# Mutating a minibinder against FliT

The target is the flagellar protein FliT from Caloramator.

Target sequence: MDAFDILAQYKNISLEILKALSDDEFDNLDTLLDKRQALIDILNNKNKNQIKKIIEDLNLLELETKIQNLLNEKLQSLRNQLKNFNEKKSAAKAYTNKENLDSIFLNKKF

Starting binder sequence: MKKIKKIIKKLEKLFKQPTLAYFLFKEFMEEFAEGGFGKFLKALYKSPEKRKEFNELVDWIKKNGSEEEKKELEKLLKKLQ

Here is the predicted structure of the unmutated complex.
């Protein structure tokens, strides 16, 4: 498998990752990451000047920038959701010690 | 809660994957640092094009790299001055 084939596959997997992040579809993400890592591992044995030109020709750094931006947004959003859930759980626990009925509906409407 | 934690772990795995920019930066330094950093600096001094390429990779990593990659970049740059 030559450097172009490796980086073309890397691009296709990266587009799948970007789509998965955009659609909040995380079930296959580990498989995609493993495939992409395997391609990077193979790349270490290839001519660097050829790799650089192909990365430029396929716009892979621009694609990686899009992935990193969206990843940061998703991580921040999910960490905030976890923080808010923990705060509601702590409030419900304190409230349950005083009165049980209202805590039943702490995560209502979903 | 357990689903959110699982998703975060998957995304952190992606965040830790080496970027292509950092890969190119390390290969660039290794290729030109053969025989010492003095030879590397002379190669950069002789070629404005190679200096531009090096600085562009450094700038990309500073903007978009992981915190671990940014730390490693800064350590390597201090050795180069």
């Amino acid at each position: 498998m030559d450097a172009f084939d490796i980086l073309a596959q890397y691009k296709n997997i990266s587009l799948e990752i970007l789509k998965a992040l955009s659609d909040d579809e995380f079930d296959n993400l580990d498989t995609l990451l493993d495939k992409r890592q395997a391609l990077i591992d193979i790349l270490n044995n290839k001519n660097k000047n050829q790799i650089k030109k192909i990365i430029e020709d396929l716009n892979l750094l621009e694609l990686e920038t899009k992935i990193q931006n969206l990843l940061n947004e998703k991580l921040q959003s999910l960490r905030n959701q976890l923080k808010n859930f923990n705060e509601k759980k702590s409030a419900a626990k304190a409230y349950t010690n005083k009165e049980n009925l209202d805590s039943i509906f702490l995560n209502k409407k979903f | 809660m357990k689903k959110i934690k699982k998703i975060i772990k998957k995304l952190e795995k992606l965040f830790k994957q080496p970027t292509l920019a950092y890969f190119l930066f390390k290969e660039f330094m290794e290729e030109f640092a053969e025989g010492g950093f003095g030879k590397f600096l002379k190669a950069l001094y002789k070629s404005p094009e190679k200096r531009k390429e090096f600085n562009e990779l450094v700038d990309w990593i500073k903007k978009n790299g992981s915190e671990e990659e940014k730390k490693e970049l800064e350590k390597l740059l201090k050795k180069l001055q």

Nothing here was tested at the bench: the structures and all effects on binding are model predictions.

## Round 1

In the binder variant E12→I + N64→E, predicted recognition of the target is poorer than in the starting design. Isoleucine gives up E12's salt bridge to target R79 and finds no steady partner. The new glutamate at 64 rests against target L61, probably poor compensation for a lost charge pair.

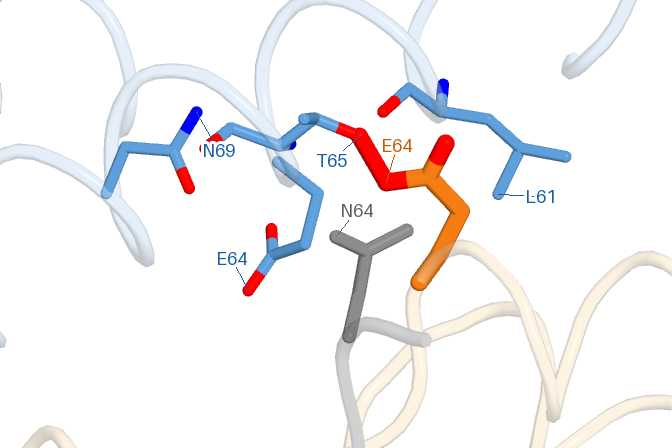
The binder's N64→E near target L61, E64, T65 and N69, with the old side chain gray, the new one orange and target residues blue. The close-ups each come from a single predicted structure, whose polar contacts are dashed; some don't hold up in repeat predictions, and the text doesn't count them.

## Round 2

Following K10→R + L11→Y, the modelled complex is less stable. Arginine keeps the hydrogen bond to the backbone of target F26 but leaves D30. Tyrosine retains leucine's neighbours, target F26, L71, K74 and L75, and adds L21, L29 and L78, so the broader packing brings no net benefit here.

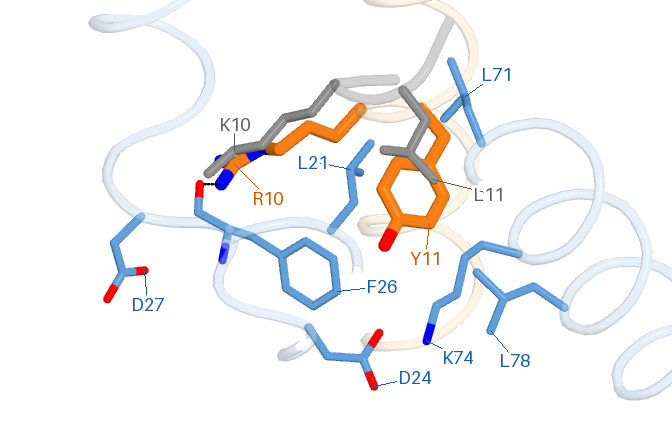
L11→Y and K10→R among target L21, F26, D27, L71 and L78.

## Round 3

L20→Y + W60→F is expected to make the binder far inferior to the starting design, and no reliable pose emerges. L20 normally nestles against target Y10, I55 and L60, where tyrosine may be too bulky. Phenylalanine also cannot make W60's hydrogen bond to target T65, so either mutation could be responsible.

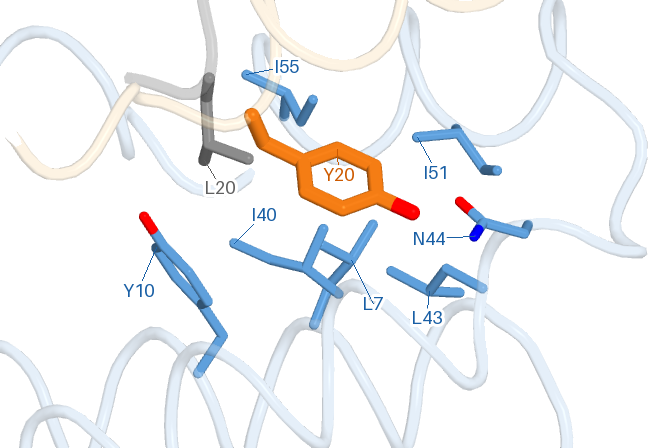
L20→Y beside target L7, Y10, L43 and I55.

## Round 4

For L20→Q + E53→D, the computed effect on binding is strongly unfavorable, and the binder cannot be placed with confidence. Glutamine would put a polar amide into L20's hydrophobic site, while the shorter aspartate may strain the salt bridge that E53 makes to target K52.

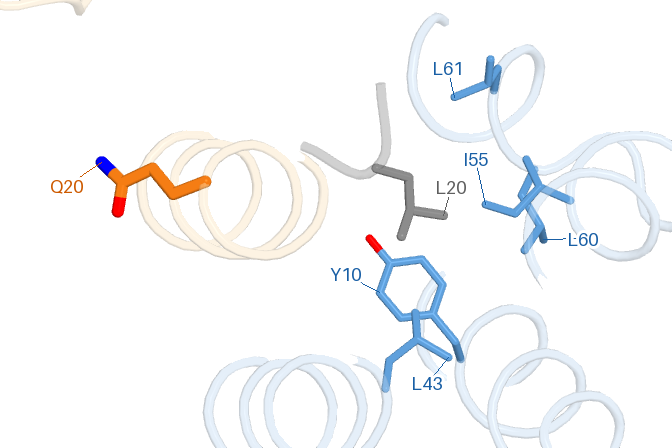
L20→Q, laid onto the earlier design's pose, near target Y10, I55 and L60.

## Round 5

With L24→I + A33→G, predicted recognition is poorer than in the best design so far. Isoleucine still touches target I55 but loses leucine's contact with K52. Binder position 33 has no steady target contact, though glycine there could loosen helix 2.

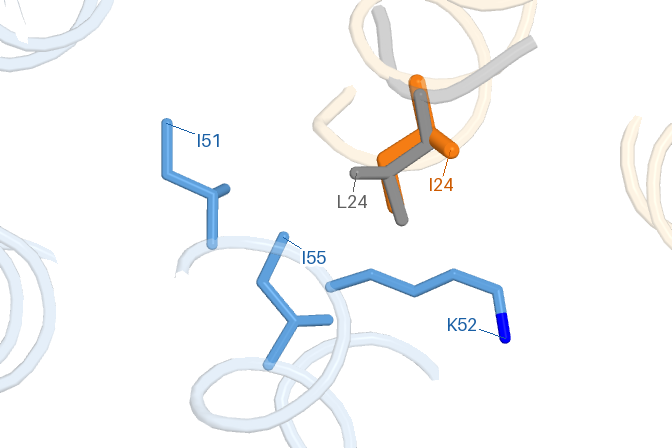
L24→I beside target I51, K52 and I55.

## Round 6

Following K13→R + F23→L, the complex is predicted to be more stable, and both mutations carry forward. Arginine keeps lysine's contacts with target L33 and D34, and engages D30 through a salt bridge and a backbone hydrogen bond. Its broad guanidinium seems well suited to this acidic pair. Leucine at 23 stays against target N44 but draws back from I51.

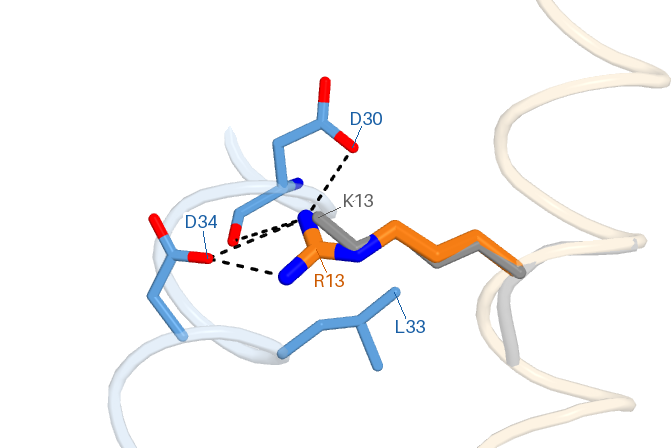
K13→R beside target D30, L33 and D34.

## Round 7

I4→A + A21→V makes the binder inferior to the best design so far in predicted binding. Alanine is too short to maintain I4's contact with target L78. Valine packs against target L61, which A21 only grazed, but that does not rescue the pair.

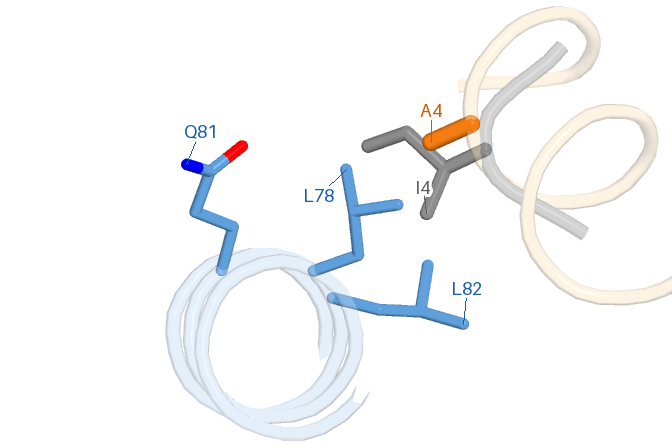
I4→A near target L78, Q81 and L82.

## Round 8

The prediction for I7→F + F28→I is unfavorable. Binder I7 spans target F26 and L78, whereas phenylalanine keeps only F26, and nearby binder K10 loses its backbone hydrogen bond. Binder position 28 makes no lasting target contact, so any effect there is probably on the fold.

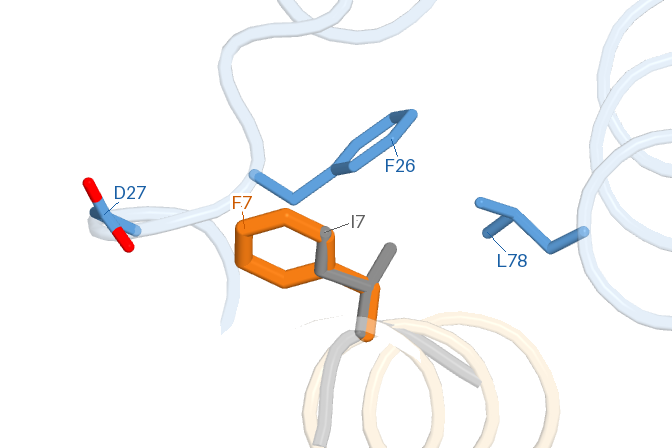
I7→F near target F26, D27 and L78.

## Round 9

In the I8→M + L11→Y variant, modelled recognition about equals that of the best design so far, which is retained. Tyrosine again extends to target L21, L29 and L78. Methionine keeps target L78 but leaves R79, and binder E12's salt bridge disappears. Gains and losses may cancel; tyrosine at 11 appears tolerable in this setting.

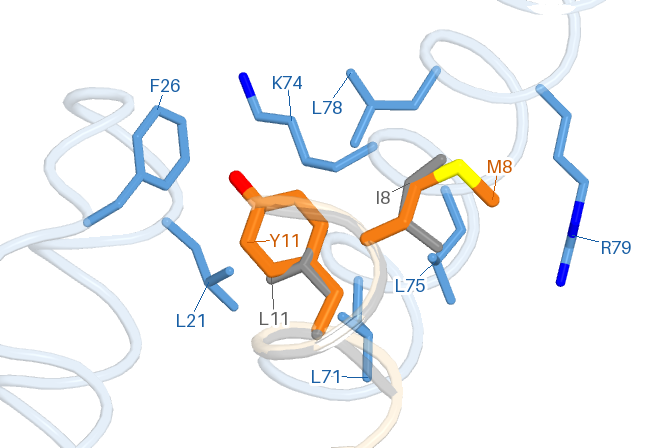
L11→Y and I8→M among target L21, F26, L71, L75, L78 and R79.

## Round 10

Following I4→E + F15→R, the computed complex is more stable, and this becomes the best design so far. Arginine packs against target L71 as phenylalanine did and adds a hydrogen bond to N72, despite lying near the like charge of R79. Glutamate still touches target L78. Both sites seem to accept a charged tip on a stem that can pack.

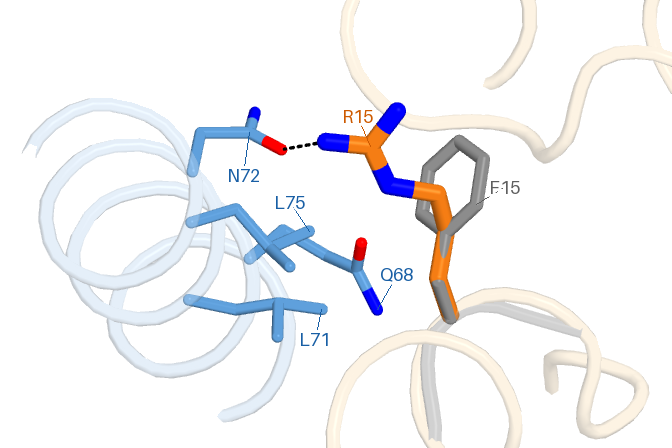
F15→R beside target Q68, L71, N72 and L75.

## Round 11

R13→N + L24→F is expected to leave the binder far inferior in binding. Short, neutral asparagine forfeits the salt bridges to target D30 and D34. Phenylalanine keeps target K52 but loses I55, so both binder helices give up contacts.

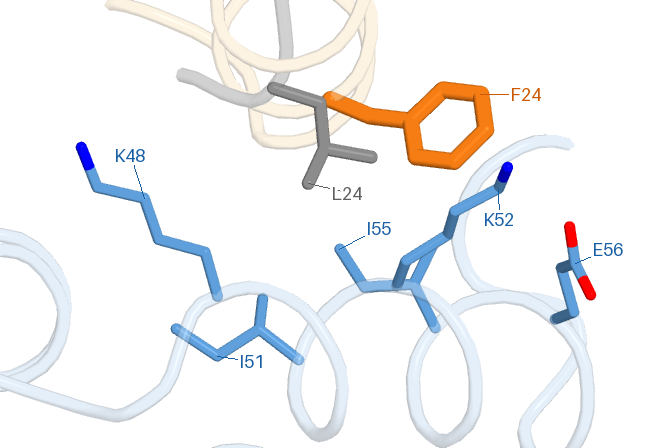
L24→F near target K48, K52, I55 and E56.

## Round 12

For L24→V + W60→F, the predicted effect is strongly unfavorable. Valine only brushes target K48 and I55. Phenylalanine packs against target I55 and L61 but, lacking the indole NH, loses the hydrogen bonds to T65 and the L61 backbone. Each replacement at 24 has shed some of leucine's contacts, suggesting that its shape matters.

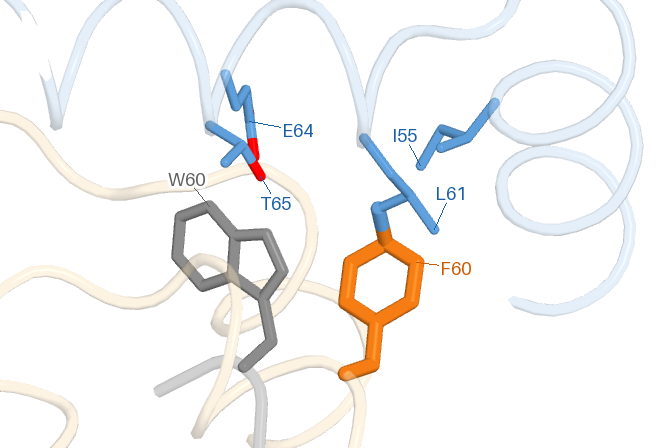
W60→F among target I55, L61, E64 and T65.

## Round 13

With L11→V + R13→K, predicted recognition is poorer than in the best design so far. Valine no longer reaches target K74. Lysine preserves the salt bridges to target D30 and D34 but drops the backbone hydrogen bond. This fits a preference for arginine, although the valine could also explain the decline.

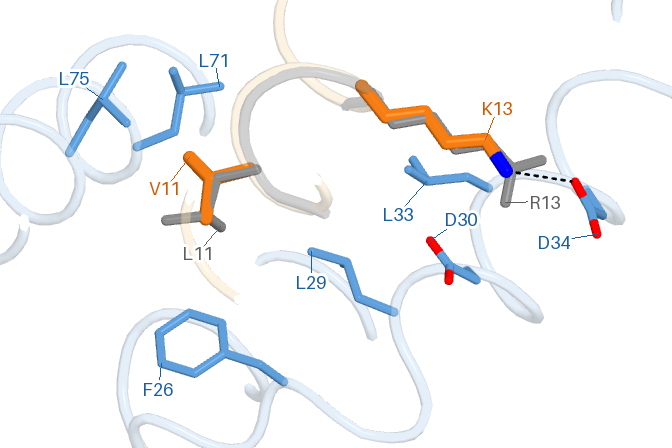
L11→V and R13→K near target F26, D30, D34, L71 and L75.

## Round 14

Following K10→N + L14→P, the modelled complex is much less stable. Asparagine still touches target D30, but proline abandons L14's hydrophobic cluster of target I17, L21, L33, I67 and L71. It probably distorts helix 1 too, as binder L11 and R13 also lose contacts.

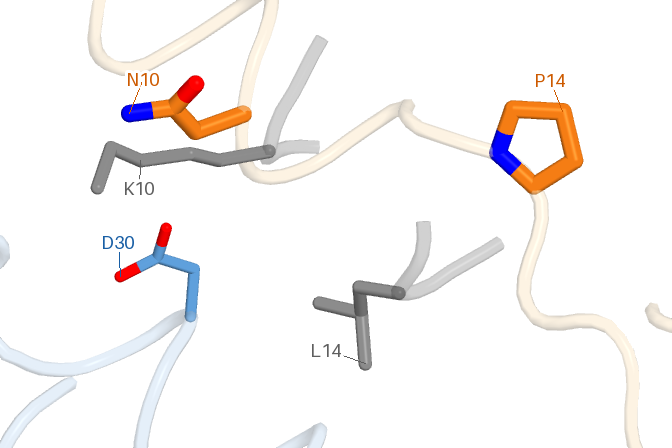
L14→P and K10→N, with the old binder laid onto the new pose and target D30 drawn.

## Round 15

In predicted binding, K10→R + L14→F makes the binder far inferior. Arginine gains a salt bridge to target D30, while binder R13 loses its hold on L33 and the D30 backbone. Phenylalanine keeps most of leucine's partners but loses target L21. The ring may fit poorly, or the arginines may compete for D30.

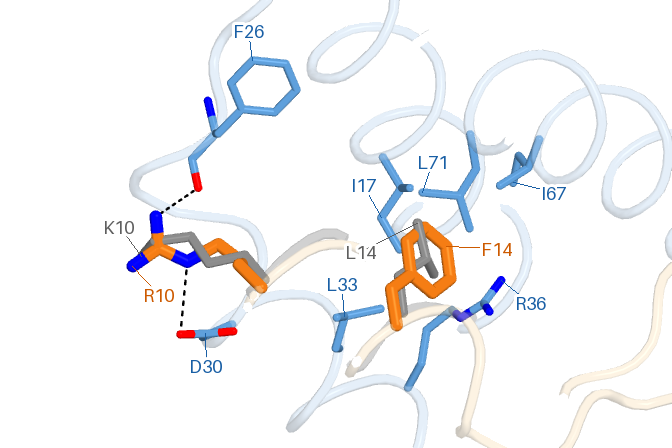
L14→F and K10→R among target I17, F26, D30, L33, I67 and L71.

## Round 16

The computed effect of E4→L + K26→T is roughly neutral, and neither is kept. Leucine adds target Q81 and L82 to the L78 contact, while binder position 26 merely skims the target either way. Extra hydrophobic surface at 4 seems to buy little.

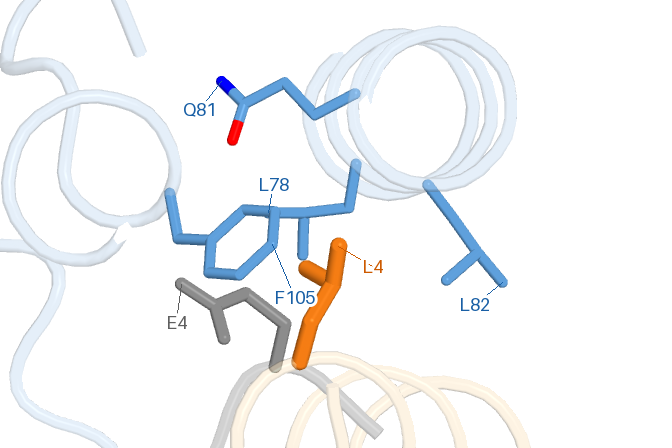
E4→L near target L78, Q81, L82 and F105.

## Round 17

In the L20→K + L23→K variant, predicted recognition is far poorer, with no trustworthy pose. L20 was packed against target Y10, I55 and L60, and L23 against L43, N44 and K48. The lysines would bring charge into a largely hydrophobic patch already bordered by target lysines, a likely reason for the result.

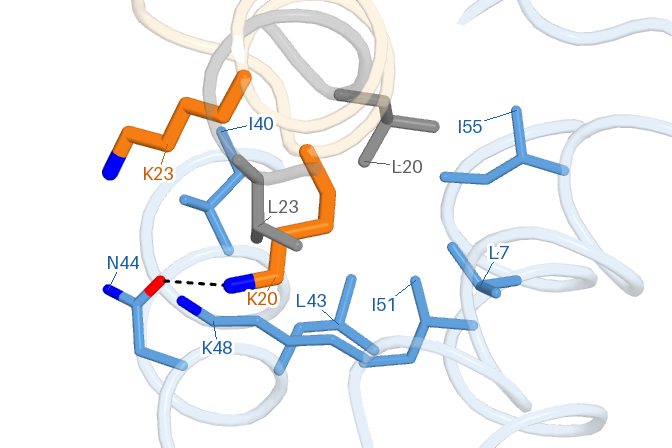
L20→K and L23→K near target L7, L43, N44, K48 and I55.

## Round 18

Following K5→E + L76→F, the complex is predicted to be more stable, and both mutations are kept. Position 5 largely withdraws from target L82 as binder E4 moves against it, and position 76 has no steady target contact before or after. The contacts do not explain the gain.

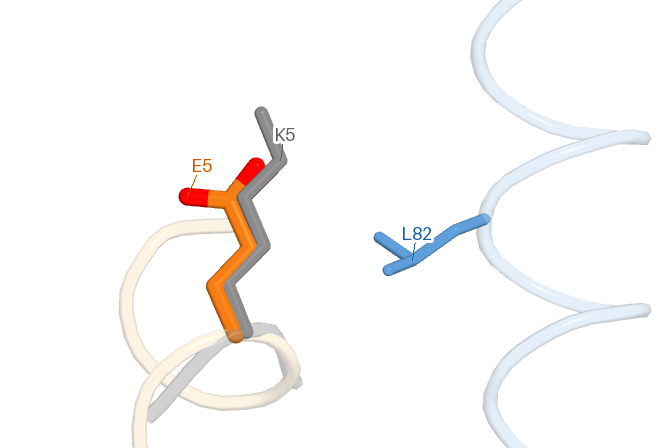
K5→E beside target L82.

## The final design

The round 18 design is the best overall, with a confidently modelled interface and far better predicted binding than the start. It carries I4→E + K5→E + K13→R + F15→R + F23→L + L76→F.

Final binder sequence: MKKEEKIIKKLERLRKQPTLAYLLFKEFMEEFAEGGFGKFLKALYKSPEKRKEFNELVDWIKKNGSEEEKKELEKFLKKLQ

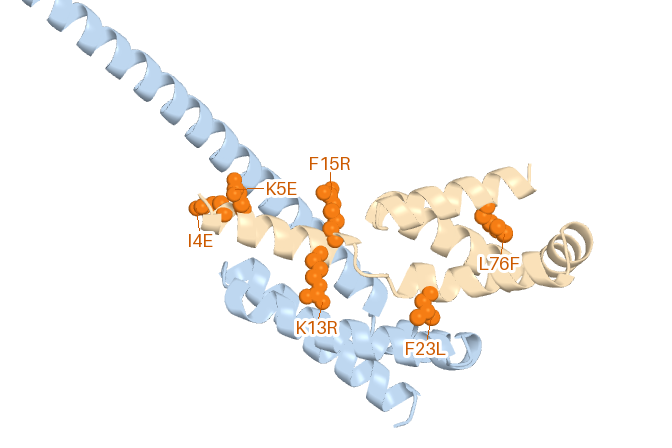
The final complex, with the target pale blue, the binder pale orange and side chains that differ from the start as orange spheres.

## What the predictions favor

Mutations came in pairs, so preferences at single positions are inferences. The predictions favor an aliphatic face on binder helix 1, with I7, I8 and L11 against the target's F26, L71, L75 and L78 surface, and L14 in the cluster around I17, L21 and I67. On helix 2, they favor leucine at 20, 23 and 24, covering target Y10, L43, I55 and L60.

Around this core, they favor long side chains that both pack and make polar bonds: R13 for target D30 and D34, R15 for L71 and N72, E12 for R79, and W60 for L61 and T65. Binder position 4 accepts glutamate or leucine.

The changes to avoid are polar or bulky residues at 20, proline or phenylalanine at 14, replacing leucine at 24, a short neutral residue at 13, and losing the indole at 60. Added contacts alone are no guarantee of better predicted binding.